The starting design is an antibody Fv modelled against an IPT/TIG domain-containing protein from a Gemmatimonadota bacterium. It lies across the target's strands and adjoining loops, with both chains making contact.

Target: MPGSYALKSFCSGTKPDRAGTSGNNITITGTNAIGNFSASVTSQGITTNYSGTYSTTPPDGITVHLTSPLPTDLVGTYRLRNDSLAVSGTVAGQRLSLVGTRVP

Starting design: VH: QVQLVQSGAELKKPGASVKLSCKASGYTFTSYFISWVKQATGQGLEWIGEIYPGNGNTYYNEKFKGRATLTADKSTSTAYMELRSLRSEDSAVYFCARNDDGPRMDIWGTGTTVTVSS VL: DIQMTQSPSSLSASVGDRVTITCKASDHIMDFLAWYQQKPGQAPRLLISGATRLHTGVPSRFSGSGTGKDYTLTISSLQPEDFATYYCQQYLSQPWTFGGGTKVEIK

Computed backbone of the complex, before any changes:
């Protein structure tokens, strides 16, 4: 799971939002089981920096603990395949999914 | 034992409304989405929408938005789907299903048959 | 919306046969695919999620494979209780969408 990822898609509910290639990235450190993440996401001209931790539970469970800008948890599932990471889960009763591709 | 028990069969005329119930037991009702799925006789499955009973948040398939209304009653652990302006094409079995954070529809209700006829 | 095309629509098989059912997505779904079994007069039962992960209590003769847009359910040795209709479902992007179903009948 560690690496830098360009965000290729982002869905909040029923409509996918395709993030642009610049300003929307995720950097992950640690192992497949536990680690840290940071992300820079630009939406409508506003850049927000996110940080936190994650943990996985076999076979495909993931919990993401966002610590900045505000504490919240995503609970869901993930798929790591070749150069792609996909996460689908729930944040405070709201559906969220994302797909990222490793950057060279 | 996790269960979803649905209300009994409904016979309706075109233009009427129906409100189906789905009573949950054996788990924390407010911590899982409830999805609703349509199956017309001899046909496949079609997702209608879902509700998160913990806060009432809903998502709808656009095909049903405006005709379907999903609600939940936390005090009775019961989810509801109301379908308005019924047509013969709405004749189907309607399932509720617990949909987890994955999401996975891991527990399904018993189904309610709705028949719409002149 | 992501459409799911399932084939064949029906098949006839004998106990002990290896059965293969395919499902194709209209867009990449990153293995966010489930398989369900439905017997007549019953609700669907979750068999597989994440394209390959057996749900609790599902016999090991069921397996899932595939990636991208193309996915397969395999029953390695068909048993009498496996005669049912099978559905794939994508859950990457709402609305969640199902394949048209595959009816597995006894020969």
């Amino acid at each position: 799971m560690p690496g830098s990822y360009a965000l290729k898609s982002f869905c909040s509910g029923t409509k996918p939002d395709r993030a642009g290639t610049s300003g929307n990235n995720i950097t992950i450190t640690g192992t497949n089981a536990i680690g840290n993440f940071s992300a820079s996401v630009t939406s409508q001209g506003i850049t927000t920096n996110y940080s936190g931790t994650y943990s996985t539970t076999p076979p495909d469970g993931i919990t993401v603990h966002l610590t900045s800008p505000l504490p919240t948890d995503l609970v869901g599932t993930y798929r790591l395949r070749n150069d792609s990471l996909a996460v689908s889960g729930t944040v405070a009763g709201q559906r969220l999914s994302l797909v990222g591709t490793r950057v060279p | 034992q996790v269960q979803l028990v649905q209300s009994g069969a409904e016979l309706k005329k075109p233009g009427a409304s129906v409100k189906l119930s789905c009573k949950a037991s054996g788990y924390t009702f407010t911590s899982y989405f409830i999805s609703w799925v349509k199956q017309a006789t001899g046909q496949g499955l079609e997702w209608i929408g879902e509700i998160y009973p913990g806060n009432g948040n809903t998502y709808y398939n656009e095909k049903f938005k405006g005709r379907a209304t999903l609600t939940a009653d936390k005090s009775t652990s019961t989810a509801y789907m109301e379908l308005r302006s019924l047509r013969s094409e709405d004749s189907a079995v309607y399932f509720c299903a617990r949909n987890d954070d994955g999401p996975r529809m891991d527990i399904w209700g018993t189904g309610t048959t709705v028949t719409v006829s002149s | 919306d992501i459409q799911m095309t399932q084939s064949p629509s029906s098949l006839s098989a004998s106990v002990g046969d290896r059965v293969t059912i395919t499902c194709k997505a209209s867009d990449h779904i990153m293995d966010f695919l489930a398989w369900y079994q439905q017997k007549p007069g019953q609700a669907p039962r979750l068999l597989i999620s994440g394209a390959t992960r057996l749900h609790t209590g599902v016999p090991s003769r069921f397996s899932g494979s595939g990636t991208g847009k193309d996915y397969t359910l395999t029953i390695s040795s068909l048993q009498p209780e496996d005669f049912a209709t099978y559905y794939c479902q994508q859950y990457l992007s709402q609305p969640w969408t199902f394949g048209g179903g595959t009816k597995v009948e006894i020969k």

Numbering runs sequentially along each chain. The heavy chain gathers around target R95, while light CDR-L1 covers target S84 to S88 and reaches R79 and R81. Structures and binding outcomes alike are computed, not measured. Each trial modifies the reference, the best design so far.

Trial 1 makes heavy N99->D/D101->S in CDR-H3. N99 grazes target R95, and D101 lies against target V75 and T90, hydrogen-bonding to the latter. For predicted binding, the pair is strongly detrimental. No reliable pose emerges, though serine may be too short to fill the place of D101.

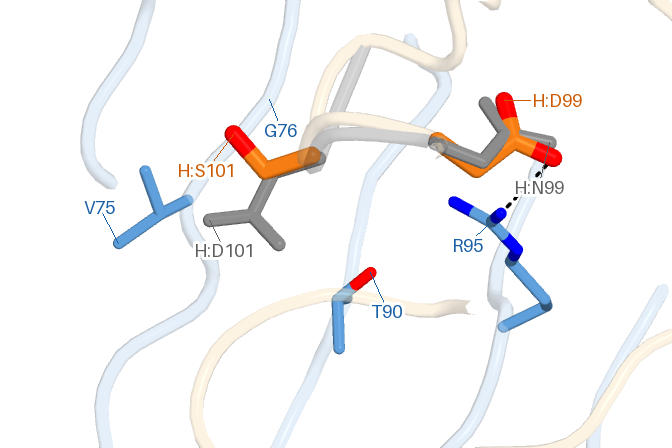
Heavy N99->D/D101->S near target V75, T90 and R95, with old side chains gray, new ones orange and target residues blue. Throughout, dashed lines are the polar contacts of just the one model drawn; only those that persist from model to model count as bonds in the text.

Trial 2 makes heavy Y59->W/D101->W. Besides the D101 site, this alters CDR-H2, where Y59 contacts target G13, T14 and R95 and hydrogen-bonds to the R95 backbone. The variant is expected to bind far less avidly. Its placement is uncertain, and either bulky indole could crowd the interface.

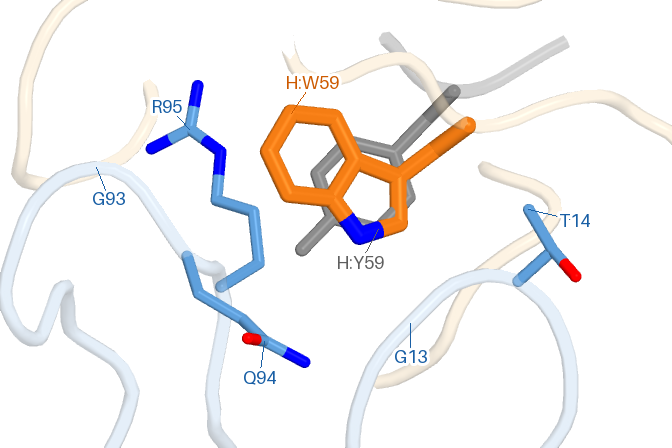
Heavy Y59->W beside target G13, T14 and R95.

Trial 3 combines heavy E50->Q with light F32->L. E50 forms a salt bridge with target R95, and F32 rests on target A86, V87 and S88. Of the two designs, the reference is by far the better predicted binder. The variant finds no dependable pose, plausibly because it gives up both a charge pair and a flat ring against the strand.

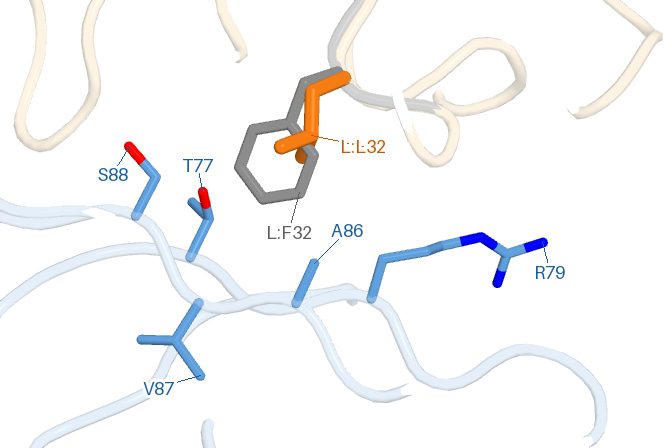
Light F32->L, overlaid on the reference pose, by target A86, V87 and S88.

Trial 4 combines heavy Y59->K with light F32->N, replacing the rings that meet target G13, T14 and R95 and target A86 to S88, respectively. This greatly weakens modelled binding. No pose is well defined. Lysine could be repelled by target R95, and asparagine offers little nonpolar surface.

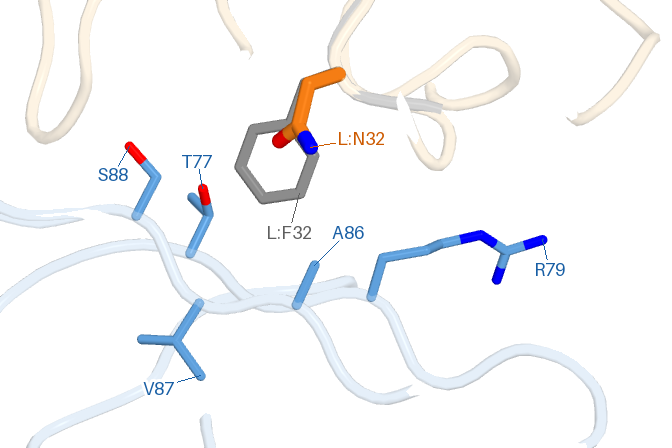
Light F32->N, overlaid on the reference pose, by target A86, V87 and S88.

Trial 5 pairs heavy G102->S with light F32->L. The G102 backbone hydrogen-bonds to target T77, and F32 covers target A86 to S88. Predicted affinity falls sharply. The model cannot place the variant reliably; a side chain at heavy 102 might strain the loop, but the missing ring could equally be responsible.

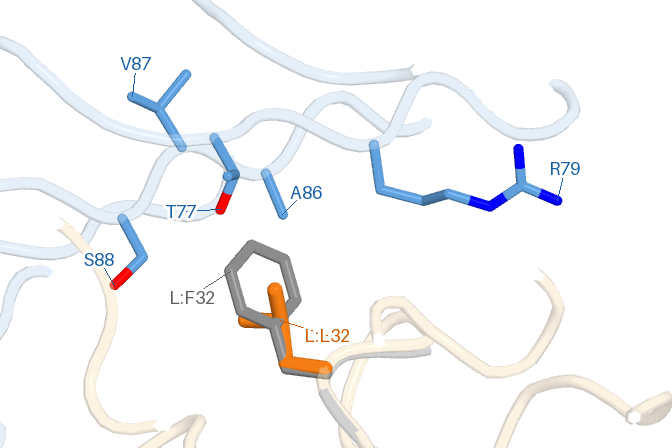
Light F32->L, overlaid on the reference pose, near target T77 and A86 to S88.

Trial 6 makes light D31->Q/W96->E. D31 forms salt bridges with target R79 and R81, while W96 in CDR-L3 only brushes target R95. In the model, the pair is highly detrimental to binding. No trustworthy pose remains. Glutamine cannot balance the arginines' charge, and losing tryptophan may disturb the junction of the heavy and light chains.

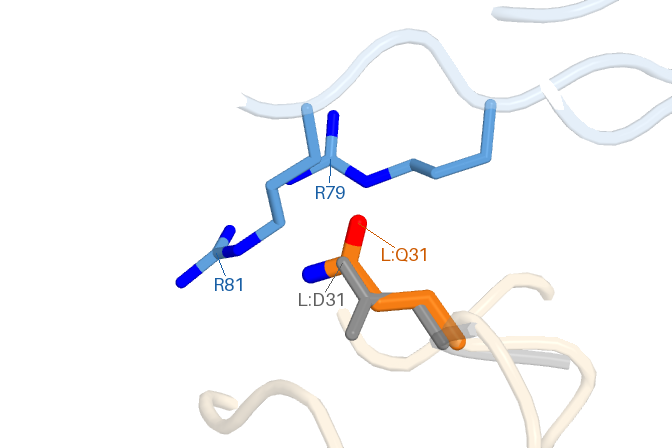
Light D31->Q, overlaid on the reference pose, by target R79 and R81.

Trial 7 combines heavy R104->P, at a residue marginally touching target D60 and T77, with light Q94->T, at one lying against target G13 and T14. The variant is predicted to bind much less avidly. Its pose is unresolved, though proline could distort CDR-H3 and threonine has less reach than glutamine.

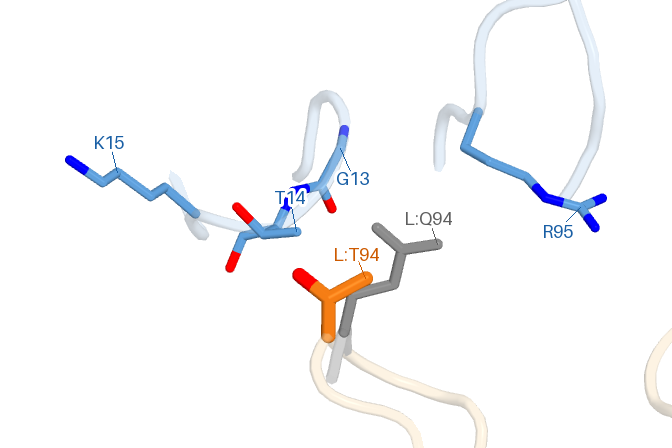
Light Q94->T, overlaid on the reference pose, by target G13 and T14.

Trial 8 makes heavy N57->S/P103->N. N57 hydrogen-bonds to the backbone of target G93, and P103 leans on target R95. The reference is the better predicted binder by a wide margin. No convincing complex forms, perhaps because CDR-H3 needs the rigidity of proline.

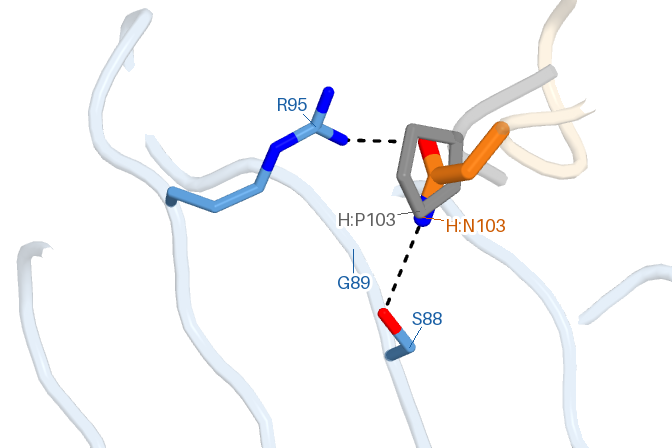
Heavy P103->N near target S88, G89 and R95.

Trial 9 combines heavy D101->K, at the contact with target V75 and T90, with light F32->L, over target A86 to S88. Together they markedly weaken computed binding. K101 touches target V75 and G76 but loses T90, and L32 keeps only A86. Heavy R104 gains a salt bridge to target D60, but heavy D100 loses its backbone hydrogen bond to R95. Both replacements seem to fit the strands less closely.

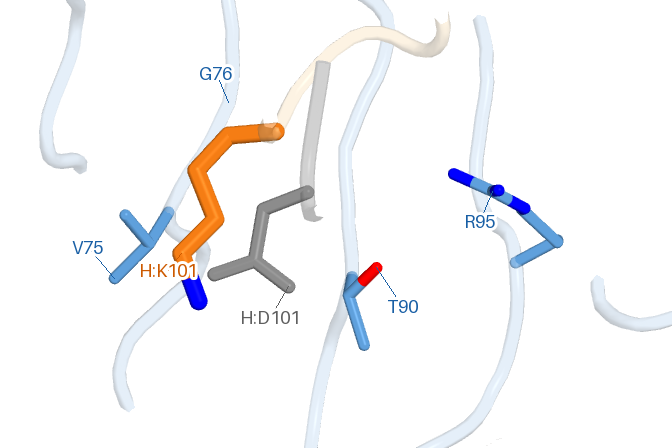
Heavy D101->K by target V75, G76 and T90.

Trial 10 pairs heavy Y59->D with light L92->V. Y59 spans target G13, T14 and R95, while L92 touches target V99 and hydrogen-bonds through its backbone to S97. Predicted affinity drops. D59 retains only target G13, and V92 keeps the backbone bond but no longer reaches V99. New contacts, including a hydrogen bond from heavy N57 to target Q94, apparently fail to compensate.

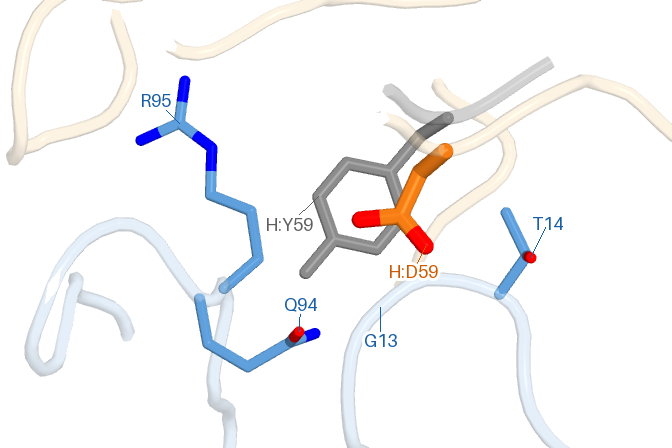
Heavy Y59->D near target G13, T14 and R95.

Trial 11 combines heavy N99->D, at the edge of target R95, with light M30->L, which lies along target S84, L85 and A86. The predicted effect on binding is severely detrimental. With no settled pose the cause is unclear, although branched leucine may follow the strand less well than flexible methionine.

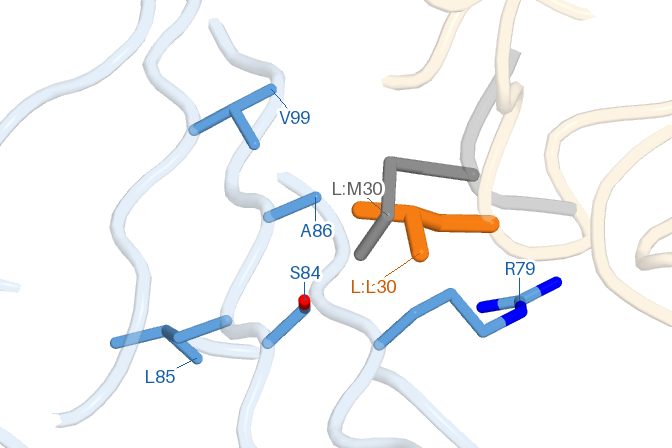
Light M30->L by target S84, L85 and A86.

Trial 12 combines heavy N57->V with light R53->Y. N57 hydrogen-bonds to the target G93 backbone, and R53 in CDR-L2 touches target P59 while sitting near the like-charged R79. The variant is expected to bind more avidly and becomes the reference. Y53 contacts target P59, D60 and R79, hydrogen-bonding to R79. V57 only skims target G93 and Q94, while heavy N55 picks up a bond to the G93 backbone. Replacing repulsion with a hydrogen bond is a likely explanation, although neither substitution is tested alone.

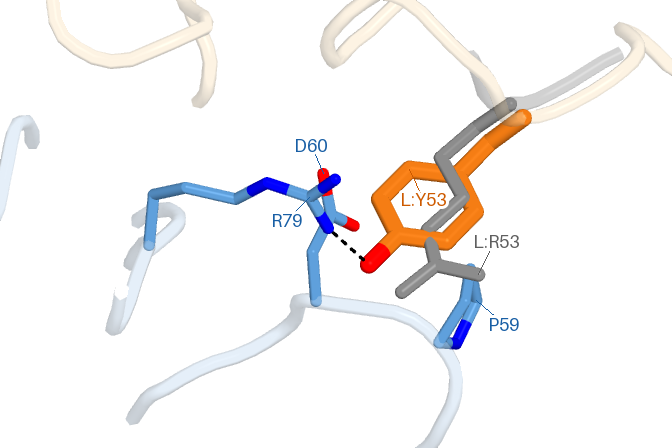
Light R53->Y among target P59, D60 and R79.

Trial 13 makes heavy F33->L/Y52->W. Both original rings meet target G93, and F33 in CDR-H1 also contacts R95. Of the two designs, the reference is predicted to bind far better. The variant adopts another pose, with L33 at target K8 and W52 at target T21 and S22, suggesting that the original rings help locate the G93 loop.

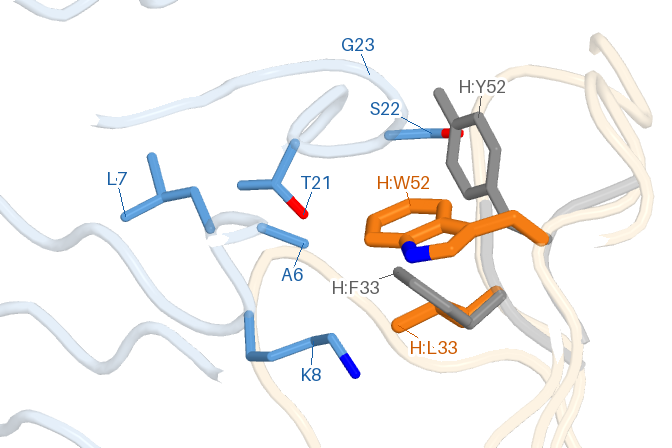
Heavy F33->L/Y52->W near target K8, T21 and S22, with the reference overlaid on the new pose.

Trial 14 makes heavy F33->Y/G102->A. F33 sits against target G93 and R95, and the G102 backbone now hydrogen-bonds to target T77 and S88. These small additions weaken predicted binding drastically. No pose is reliable, possibly because there is no room for the extra hydroxyl or methyl group.

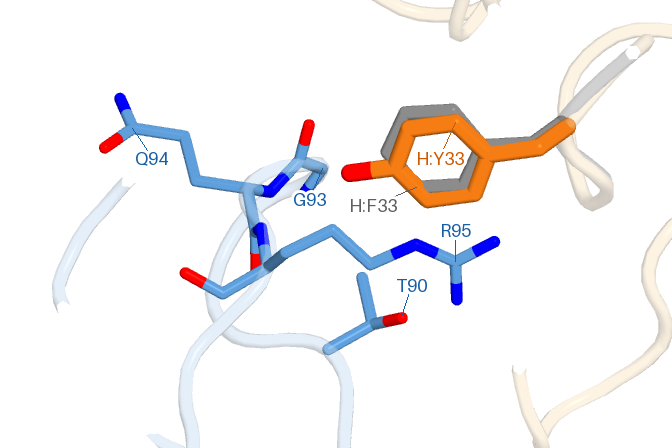
Heavy F33->Y, overlaid on the reference pose, by target G93, Q94 and R95.

Trial 15 makes heavy Y59->N/D101->N. Y59 still meets target G13, T14 and R95, and D101 meets target V75 and T90. Computed affinity rises, and both substitutions are carried forward. N101 preserves the aspartate's contacts, including the T90 hydrogen bond. N59 trades the tyrosine's contacts for a hydrogen bond to target Q94, while heavy F33, W47 and E50 settle against target Q94, T14 and R95, respectively. Neutral amides may suit both sites by hydrogen-bonding without burying a charge, but their separate contributions are unknown.

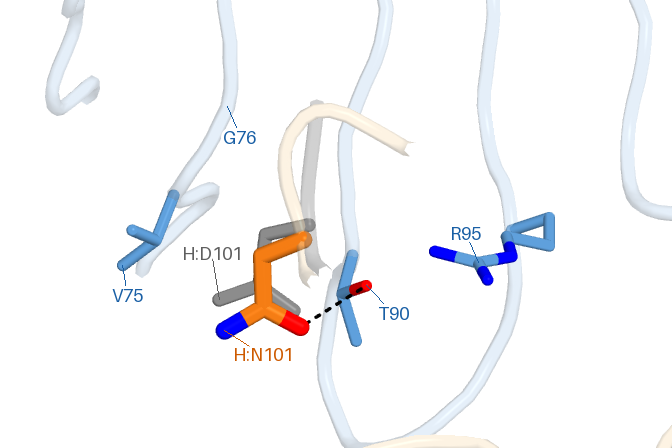
Heavy D101->N by target V75, G76 and T90.

Trial 16 combines heavy V57->A, at a faint contact with target G93 and Q94, with light D31->E, at the salt bridges to target R79 and R81. For modelled binding, this is very detrimental. E31 keeps the bridges, but heavy F33 and N59 lose target Q94, and light M30 loses R81. The longer acid or smaller alanine may shift the fit, though these contacts do not fully explain so large a drop.

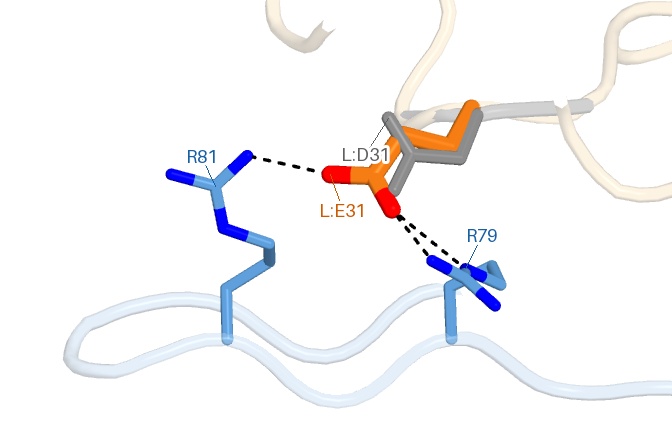
Light D31->E by target R79 and R81.

Trial 17 makes heavy N99->D/P103->K. N99 now hydrogen-bonds to target R95 through both backbone and side chain, and P103 rests against the same arginine. The variant is predicted to bind far less avidly. D99 forms a salt bridge with R95, but K103 makes no stable contact, heavy E50 loses its close packing with R95, and heavy F33 and W47 lose target Q94 and T14. The added charge pair seemingly cannot offset a looser fit.

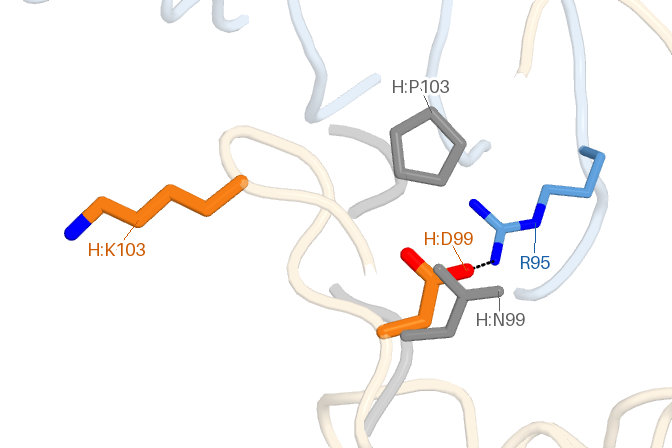
Heavy N99->D/P103->K near target R95, with the reference overlaid on the new pose.

The best design overall comes from trial 15 and carries heavy N57->V/Y59->N/D101->N and light R53->Y. It is predicted to bind better than the start, with a confidently modelled interface.

Final design: VH: QVQLVQSGAELKKPGASVKLSCKASGYTFTSYFISWVKQATGQGLEWIGEIYPGNGVTNYNEKFKGRATLTADKSTSTAYMELRSLRSEDSAVYFCARNDNGPRMDIWGTGTTVTVSS VL: DIQMTQSPSSLSASVGDRVTITCKASDHIMDFLAWYQQKPGQAPRLLISGATYLHTGVPSRFSGSGTGKDYTLTISSLQPEDFATYYCQQYLSQPWTFGGGTKVEIK

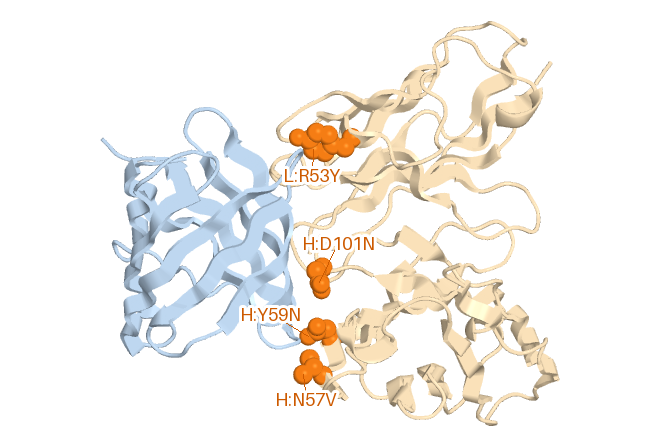
The whole final complex, with the target pale blue, the binder pale orange and side chains that differ from the start as orange spheres.

The predictions favor a binder that encloses target R95 with an acid at heavy 50, an amide at heavy 99, proline at heavy 103, and rings at heavy 33 and light 96. Beside these, they favor tyrosine at heavy 52 against target G93, asparagines at heavy 59 and 101 for target Q94 and T90, and glycine at heavy 102 by T77. On the light chain, they favor methionine at 30 and phenylalanine at 32 along target S84 to S88, aspartate at 31 for R79 and R81, tyrosine at 53 by P59 and R79, and leucine at 92 reaching V99.

They disfavor positive charge near the target's arginines, aspartate at heavy 99, loss of the light F32 ring, and enlargement of heavy G102 or the rings at target G93. Because every trial changes two residues, these preferences for individual positions remain inferences.